The target was the sulfurtransferase complex subunit TusB from Acinetobacter.

Target sequence: MSTLFLIQSDFAATPHILNKLQSLYMQDDFIILMGEAVQFITDAFLQTLNKIYLLETDCDTLMNLDIKNIEIIQYQDFAKLCIQHTRCISLK

Starting nanobody, numbered sequentially along the chain: DVQLQASGGGSVQAGGSLRLSCVASQNLGSFTQQGWYRQVPGSQRERVALIYSTRTLYAGSVEGRFTISRDNAKNSIYLQMNNLKPEDSAVYYCRASDLNEYWGQGTQVTVSS

Predicted structure:
């Protein structure tokens, strides 16, 4: 059973929240990085993961595809992920 | 149940151009995103170009040289590749996704110096 993590922290809190995420994360867990937390996409721990979901509305500042482990989704995909997971944890 | 057919690969001299095509068995516009990937043997598949909504994104190594486009009437996406370099040699795959992902079979691009 995998956990869906929603990373919704503001800019100031996100470094601490990512440390907490690292302690909770298990292989094959799902991560959606949202809002101001997207600015931390290059974090060392996040870059070890196979896939991180980003909402298309949070991707306005992406300049290229050099970050290899992102998957852009729309709101309906976000809702589908939430419905598919019985364990969903918001970190903020 | 979605089929993607990639074509247009071939051999070309450095500095040359190729245009890849990918046709889908159903409406490509219904997916969250469509794109082109490439793979050199022994390496992971890497993203080259992506369309989502009305935006396009490119790998830094191809930006300014490659152009992705979509024709919804033909259920097709294209990759125009200009000023090709030997390091662009790879098998190119088209992809469409909405949370499930669908891949074409690949088309070989070989660029000689």
């Amino acid at each position: 059973m995998s956990t869906l993590f929603l990373i919704q922290s503001d800019f100031a809190a996100t470094p601490h929240i990512l440390n907490k995420l690292q302690s909770l994360y298990m292989q094959d867990d799902f991560i959606i990085l949202m809002g101001e937390a997207v600015q931390f996409i290059t974090d060392a721990f996040l870059q070890t993961l196979n896939k991180i979901y980003l909402l298309e509305t949070d991707c306005d500042t992406l300049m290229n595809l050099d970050i290899k482990n992102i998957e852009i989704i729309q709101y309906q995909d976000f809702a589908k992920l939430c419905i598919q997971h019985t364990r969903c944890i918001s970190l903020k | 149940d979605v089929q993607l057919q990639a074509s247009g690969g071939g051999s070309v001299q450095a500095g040359g151009s190729l245009r890849l095509s990918c046709v889908a068995s159903q409406n490509l516009g219904s997916f969250t995103q469509q794109g082109w990937y490439r793979q050199v043997p022994g390496s992971q598949r890497e993203r080259v170009a992506l369309i989502y909504s009305t935006r396009t994104l490119y790998a830094g190594s191809v930006e300014g040289r490659f152009t992705i486009s979509r024709d919804n009437a033909k259920n097709s996406i294209y990759l125009q590749m200009n000023n090709l370099k030997p390091e662009d040699s790879a098998v190119y795959y088209c992809r469409a996704s909405d949370l499930n992902e669908y891949w074409g079979q690949g088309t070989q691009v070989t660029v000689s110096s």

Nothing was measured in a laboratory; every structure and every effect came from computational prediction.

## Mutant 1

The nanobody received aspartate in place of Thr32, lysine in place of Leu50, isoleucine in place of Tyr52 and methionine in place of Leu99. On the target, Thr32 had hydrogen-bonded to Asp77, Leu50 had touched Leu65, Tyr52 had covered Glu56, Cys59 and Ile72, and Leu99 had rested against Asp77, Lys80 and Leu81.

Predicted binding was much weaker, and the starting design remained the parent sequence. No reliable complex emerged; Asp32 may have repelled target Asp77, and Lys50 may have spoiled a hydrophobic contact.

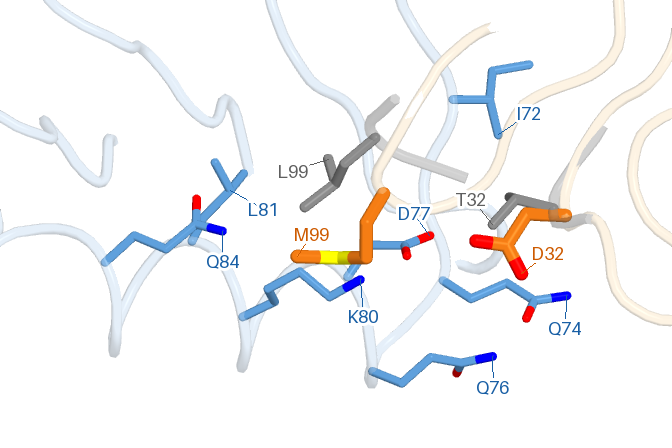
Asp32 and Met99 overlaid on the parent pose near target Asp77, Lys80 and Leu81, with old side chains gray, new ones orange and target residues blue. Only one of the repeated predictions is pictured each time, with dashes for its possible hydrogen bonds; the text follows the consensus of the predictions, so the two can differ.

## Mutant 2

Serine went in place of Gly29, tyrosine in place of Phe31 and alanine in place of Thr32. Of these CDR1 residues, only Thr32 had made steady contacts, with target Ile73, Gln74 and Asp77.

The modelled interaction got much stronger, and all three were kept. Ala32 retained the packing without the Asp77 hydrogen bond, while Ser29 and Tyr31 grazed target Gln74. Binder Arg47 and Tyr52 gained hydrogen bonds to the target backbone, so the nanobody may have seated itself better.

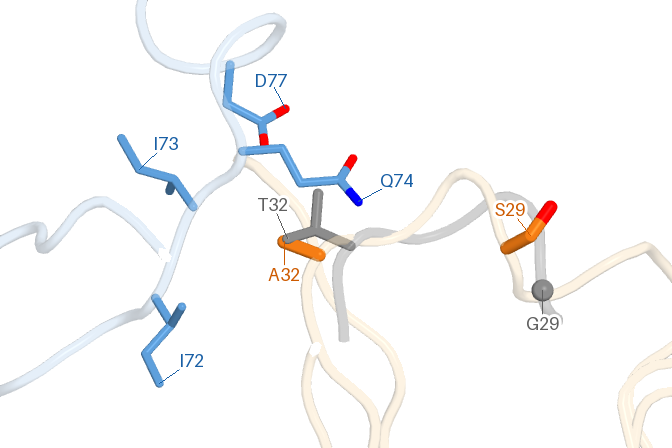
Ala32 and Ser29 with target Ile73, Gln74 and Asp77.

## Mutant 3

This mutant had asparagine in place of Arg55, which had formed a salt bridge with target Asp60, and threonine in place of Ser97, which had brushed target Glu71.

The pair was predicted to be beneficial and entered the parent sequence. Asn55 made no lasting contact, and Thr97 only skimmed target Glu71 and Ile72. A new salt bridge from binder Arg47 to Glu71 possibly outweighed the one lost.

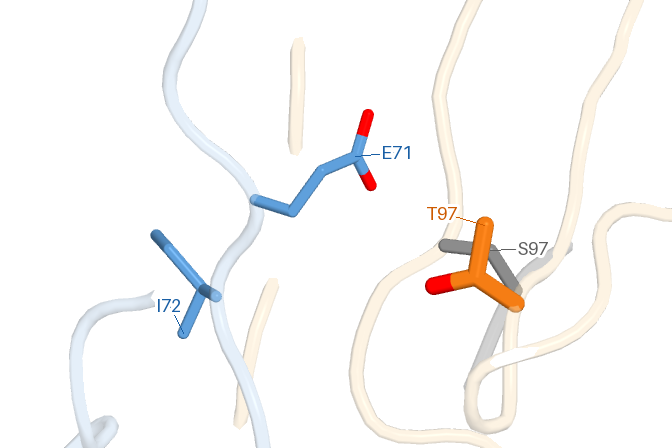
Thr97 with target Glu71 and Ile72.

## Mutant 4

Glutamine stood in place of Ser53, phenylalanine in place of Leu57 and lysine in place of Asp98. Leu57 had packed against target Leu62, Met63 and Leu65; Ser53 and Asp98 had lightly touched target Glu56 and Asp77, respectively.

The mutant was expected to be a much weaker binder and was dropped. Its placement was uncertain, but a rigid phenyl ring may have fitted the hydrophobic patch poorly.

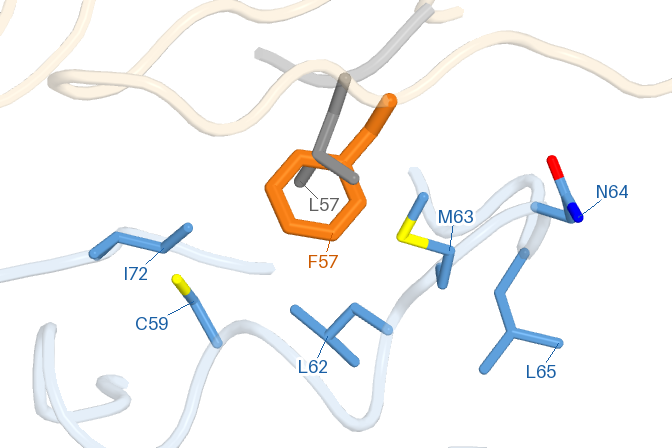
Phe57 with target Leu62, Met63 and Leu65.

## Mutant 5

The substitutions were glutamine in place of Ala32, which had lain against target Ile73 and Gln74, and lysine in place of Tyr52, which had covered target Glu56, Cys59 and Ile72.

Together they were expected to hurt greatly, and neither was kept. No dependable arrangement was found. Crowding at position 32 or lost packing at 52 could have been responsible.

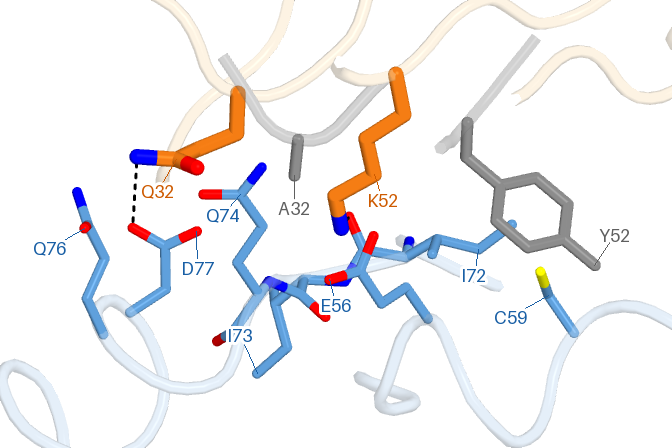
Lys52 and Gln32 with target Glu56, Cys59, Ile73 and Gln74.

## Mutant 6

This mutant carried arginine in place of Tyr31, leucine in place of Tyr52, methionine in place of Leu57 and tyrosine in place of Thr97. Tyr52 and Leu57 had packed around target Cys59 and Leu62, respectively, whereas Tyr31 and Thr97 had made only glancing contacts.

Predicted binding was stronger, and this became the parent sequence. The Arg31 backbone hydrogen-bonded to target Gln76, Leu52 touched target Glu56, Met57 lay across target Leu62, Asn64 and Leu65, and Tyr97 leaned on target Glu71. Binder Ala32 lost its packing, but Ser53 gained hydrogen bonds to target Glu56, and Arg47 to the backbone of target Ile67. The smaller Leu52 perhaps let CDR2 approach Glu56, although no substitution could be credited alone.

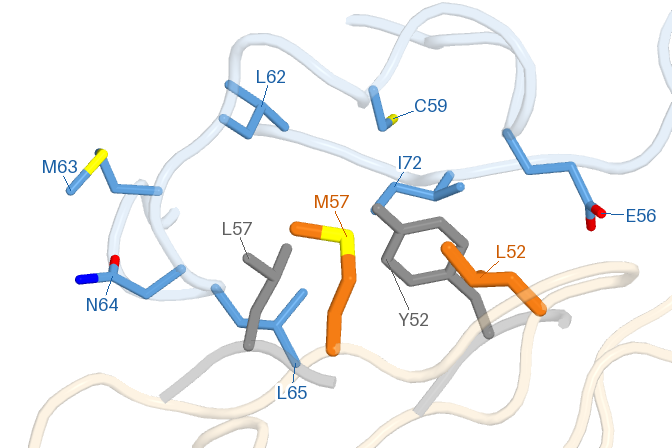
Met57 and Leu52 with target Glu56, Leu62, Asn64 and Leu65.

## Mutant 7

Tryptophan was put in place of Leu52 and glutamate in place of Tyr97, changing the residues that had packed against target Glu56 and Glu71, respectively.

The modelled interaction got far weaker, so the parent sequence stood. The contacts could not be trusted, but Glu97 plausibly repelled Glu71, and tryptophan may have been too bulky.

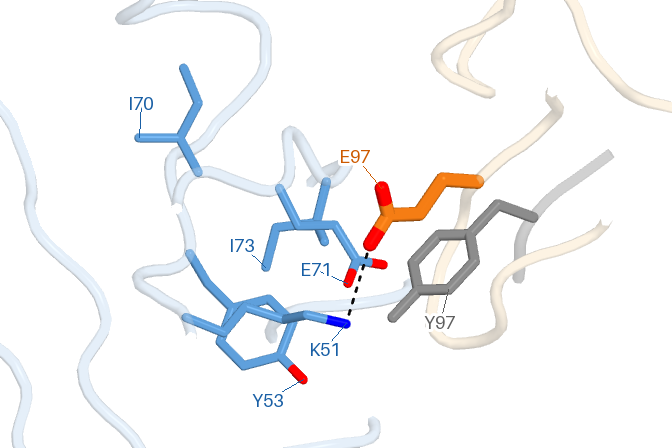
Glu97 with target Lys51, Tyr53 and Glu71.

## Mutant 8

Threonine went in place of Ser30, valine in place of Ala32, alanine in place of Asp98 and lysine in place of Leu99. The Ser30 backbone had bonded to target Gln76 and Leu99 had packed against target Asp77, Lys80 and Leu81; the others had made light contact.

The set was predicted to be strongly deleterious and was discarded. No clear binding mode appeared, possibly because Lys99 brought a like charge toward target Lys80.

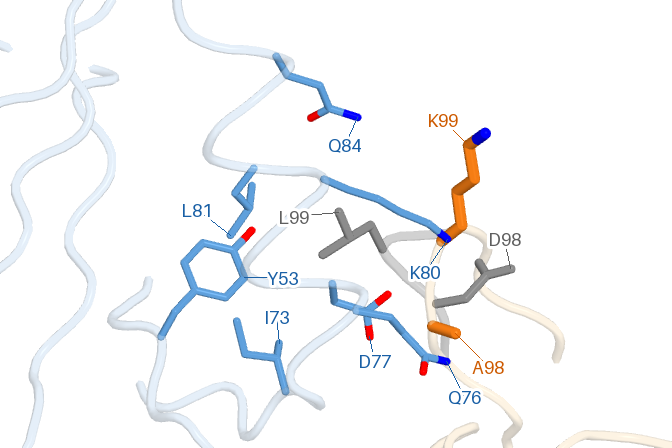
Lys99 and Ala98 overlaid on the parent pose near target Asp77, Lys80 and Leu81.

## Mutant 9

Here threonine stood in place of Ser30, asparagine in place of Ser53, tryptophan in place of Tyr58 and leucine in place of Asp98. The first three had hydrogen-bonded to target Gln76, Glu56 and Leu65, respectively, and Asp98 had grazed target Asp77 and Lys80.

Predicted binding was far weaker, and nothing was retained. The geometry was unresolved, though asparagine may have disturbed serine's bonds to Glu56.

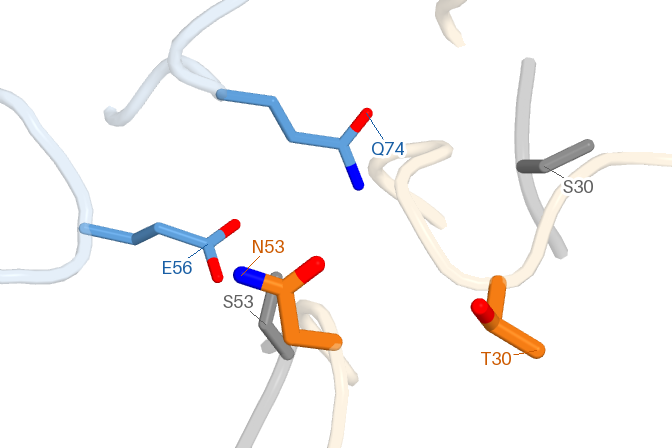
Asn53 and Thr30 overlaid on the parent pose with target Glu56 and Gln74.

## Mutant 10

Isoleucine was tried in place of Tyr58, whose backbone had paired with that of target Leu65, alongside phenylalanine in place of Leu99, which had touched target Asp77, Lys80 and Leu81.

Expected to be a far weaker binder, the mutant was set aside. Ile58 scarcely reached Leu65, and Phe99 packed against Asp77 and Leu81 only. Binder Asp98 gained a backbone bond to Lys80, but Ser30 lost its bond to target Gln76. The lost backbone bonds probably contributed.

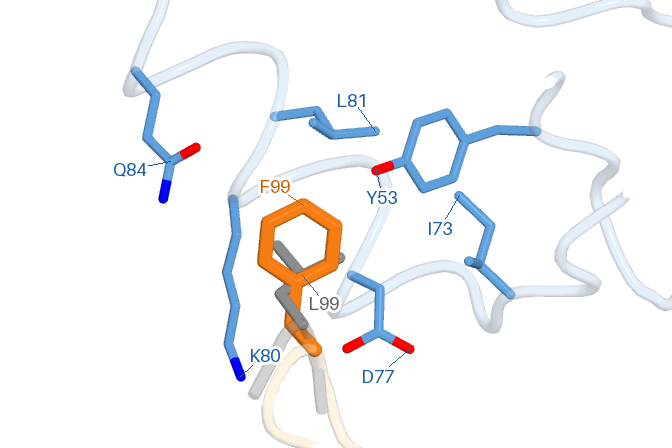
Phe99 with target Asp77, Lys80 and Leu81.

## Mutant 11

The nanobody received phenylalanine in place of Arg31, leucine in place of Met57, serine in place of Tyr97 and asparagine in place of Asp98. Their target partners had been, in order, Gln76, the Leu62 patch, Glu71 and, loosely, Asp77 and Lys80.

The modelled interaction got much weaker, and the set was rejected. Ser97 hydrogen-bonded to Glu71 and Asn98 packed against Asp77, but Leu57 held only target Leu65. Binder positions 30, 31, 33 and 53 all lost hydrogen bonds, suggesting a general loosening.

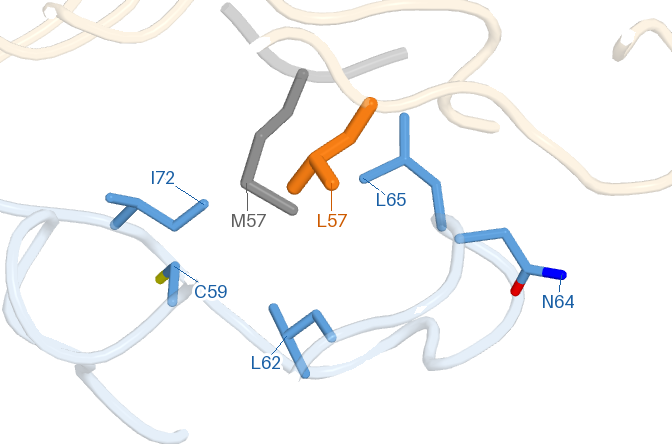
Leu57 with target Leu62, Asn64 and Leu65.

## Mutant 12

This mutant combined leucine in place of Ser30, asparagine in place of Leu50, tyrosine in place of Leu52 and leucine in place of Met57. Ser30 had bonded to target Gln76, Leu52 had touched target Glu56, and Leu50 and Met57 had shared target Leu65.

The combination was expected to hurt badly and was not kept. No convincing complex formed; polar Asn50 may have been a poor partner for Leu65.

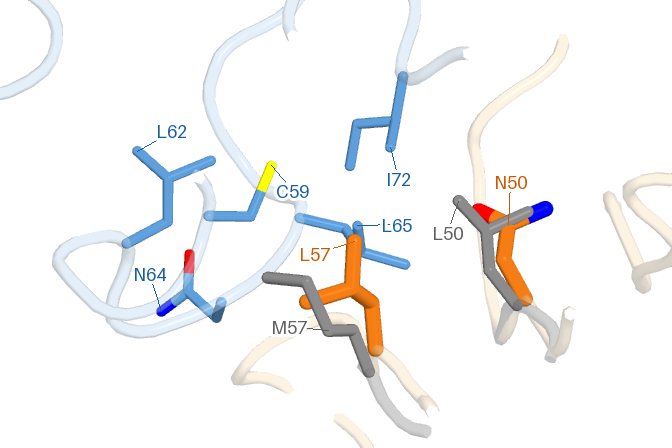
Leu57 and Asn50 overlaid on the parent pose near target Leu62 and Leu65.

## Mutant 13

Serine went in place of Thr54, histidine in place of Arg95 and tryptophan in place of Asp98. Arg95 had formed a salt bridge with target Glu71, while the others had made little or no contact.

Predicted binding was much weaker, leaving the parent sequence unchanged. The pose was unreliable, but histidine, shorter and mostly uncharged, probably could not sustain the bridge.

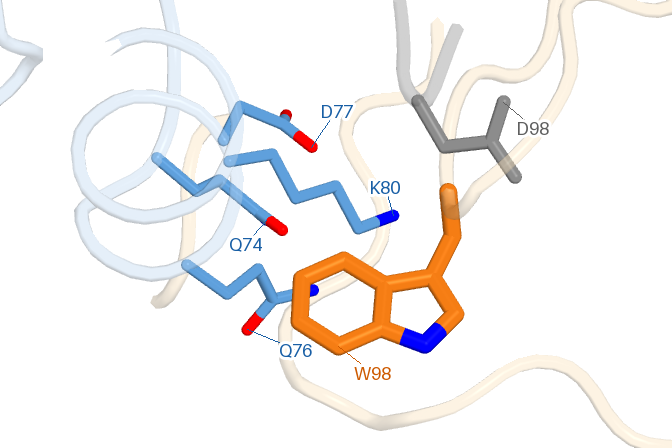
Trp98 overlaid on the parent pose near target Gln76, Asp77 and Lys80.

## Mutant 14

The substitutions were tyrosine in place of Leu52, leucine in place of Met57, serine in place of Tyr97 and glycine in place of Leu99. The old side chains had packed around target Glu56, Leu65, Glu71 and Leu81, respectively.

They were predicted to be highly deleterious and were dropped. No trustworthy structure resulted. Three restored starting residues, while glycine removed a side chain and presumably its packing.

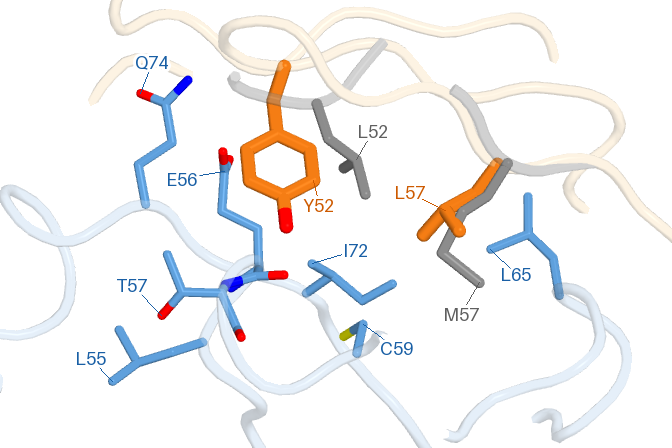
Leu57 and Tyr52 overlaid on the parent pose near target Glu56, Cys59 and Leu65.

## Mutant 15

Isoleucine stood in place of Arg31, whose backbone had bonded to target Gln76, and asparagine in place of Tyr97, which had leaned on target Glu71.

This was expected to be a much weaker binder and was not carried forward. Ile31 merely brushed target Gln74, and Asn97 hydrogen-bonded to Glu71. New contacts between binder Ala32 and Gln74 apparently did not make up for the lost Gln76 bond and aromatic packing.

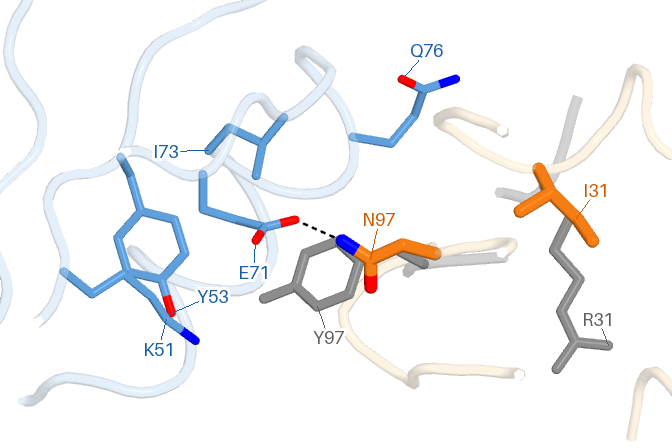
Asn97 and Ile31 with target Glu71 and Gln76.

## Mutant 16

Leucine was put in place of Arg31 and aspartate in place of Tyr58. Both old residues had bonded through their backbones, to target Gln76 and Leu65, respectively.

The modelled interaction got weaker, and the parent sequence was retained. Asp58 preserved its backbone bond, whereas Leu31 only grazed target Gln74. Binder Ala32 and Gln33 gained hydrogen bonds, but Met57 left target Asn64. Losing the Gln76 bond may again have mattered.

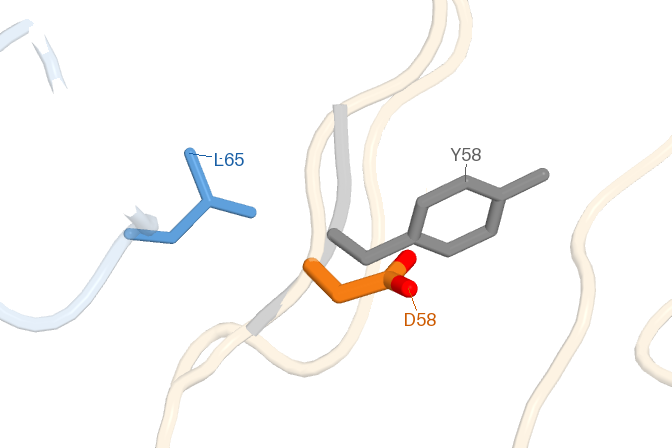
Asp58 with target Leu65.

## Mutant 17

This mutant had threonine in place of Ala32, tyrosine in place of Leu52, leucine in place of Met57 and glycine in place of Leu99. Ala32 had skimmed target Gln74 and Gln76; the others had packed around target Glu56, Leu65 and Leu81.

Predicted binding was far weaker, and the mutant was discarded. Like mutant 14, it could not be placed reliably, suggesting that keeping Tyr97 was not enough to offset the other changes.

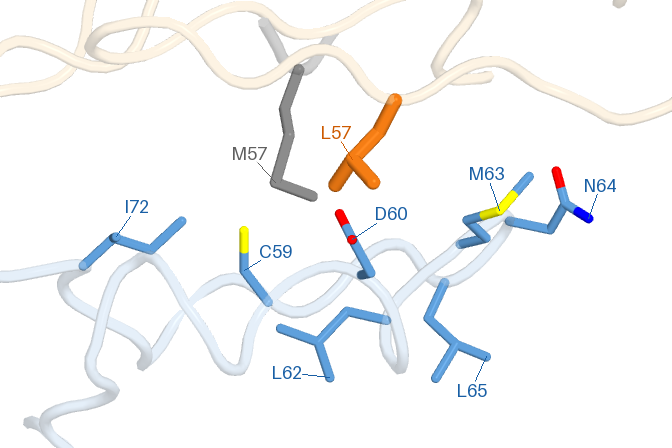
Leu57 with target Leu62, Met63 and Leu65.

## Mutant 18

Tyrosine went in place of Ala32, which had lightly touched target Gln74 and Gln76, and glutamine in place of Leu99, which had rested on target Asp77, Lys80 and Leu81.

The pair was expected to hurt severely and was rejected. Tyr32 hardly reached Gln74, Gln99 moved to Gln76, and binder Tyr97 shifted from target Glu71 to Asp77. CDR3 seemed to have slipped, perhaps for lack of a hydrophobic anchor.

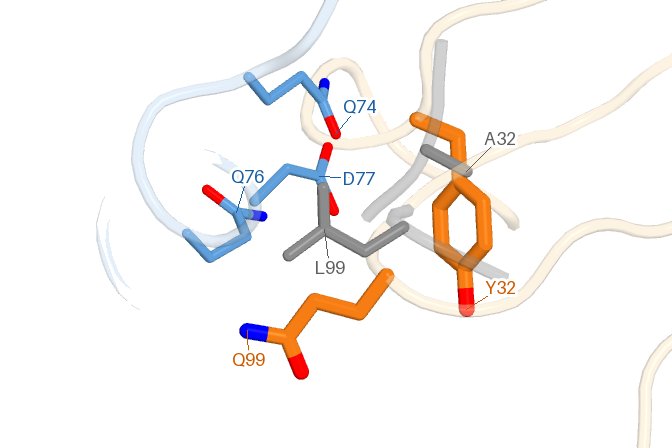
Gln99 and Tyr32 with target Gln74, Gln76 and Asp77, the parent overlaid on the new pose.

## Mutant 19

The nanobody received tyrosine in place of Leu50 and leucine in place of Tyr97. The old residues had packed against target Leu65 and Glu71, respectively.

The exchange was predicted to be strongly deleterious and was not kept. Its contacts remained uncertain; a ring may have crowded position 50 or been missed at 97.

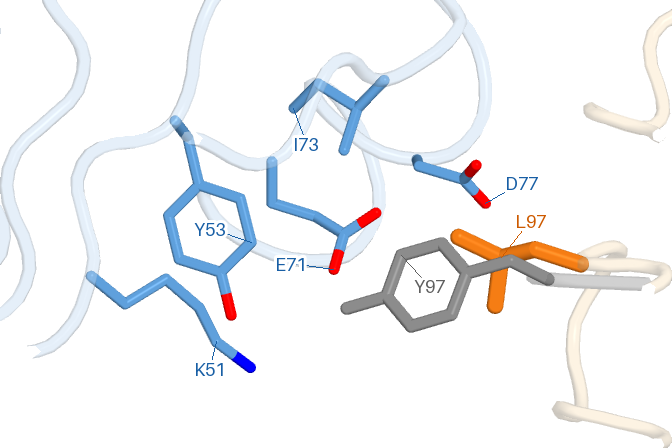
Leu97 overlaid on the parent pose near target Tyr53, Glu71 and Ile73.

## What the predictions favored

Mutant 6, which also inherited substitutions from mutants 2 and 3, was the best overall and was expected to be a much stronger binder than the starting nanobody.

Final sequence: DVQLQASGGGSVQAGGSLRLSCVASQNLSSRAQQGWYRQVPGSQRERVALILSTNTMYAGSVEGRFTISRDNAKNSIYLQMNNLKPEDSAVYYCRAYDLNEYWGQGTQVTVSS

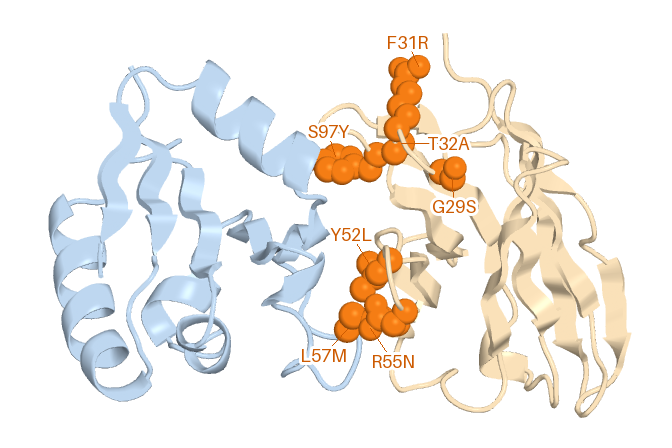
The final complex, with the target pale blue, the binder pale orange and side chains that differ from the start as orange spheres.

The predictions favored aliphatic side chains on two target surfaces: binder Leu50 and Met57 on the loop around Leu65, and binder Leu99 on the helix bearing Lys80 and Leu81. Target Glu71 was served by a positive charge and an aromatic ring, Arg95 and Tyr97, and target Glu56 by Leu52 and the small, hydrogen-bonding Ser53. In CDR1, the preferred combination included arginine at 31 and a small alanine at 32. Hydrogen bonds from the binder backbone at 30, 31, 58 and 60, and from Gln33 and Arg47 to the target backbone, completed the interface.

The predictions disfavored polar or aromatic residues at 50, enlargement at 32, hydrophobic replacements for Arg31, an acid facing target Glu71, and every tested replacement of Tyr58, Tyr97, Asp98 or Leu99. Because substitutions always came in groups, each single-position preference remained an inference.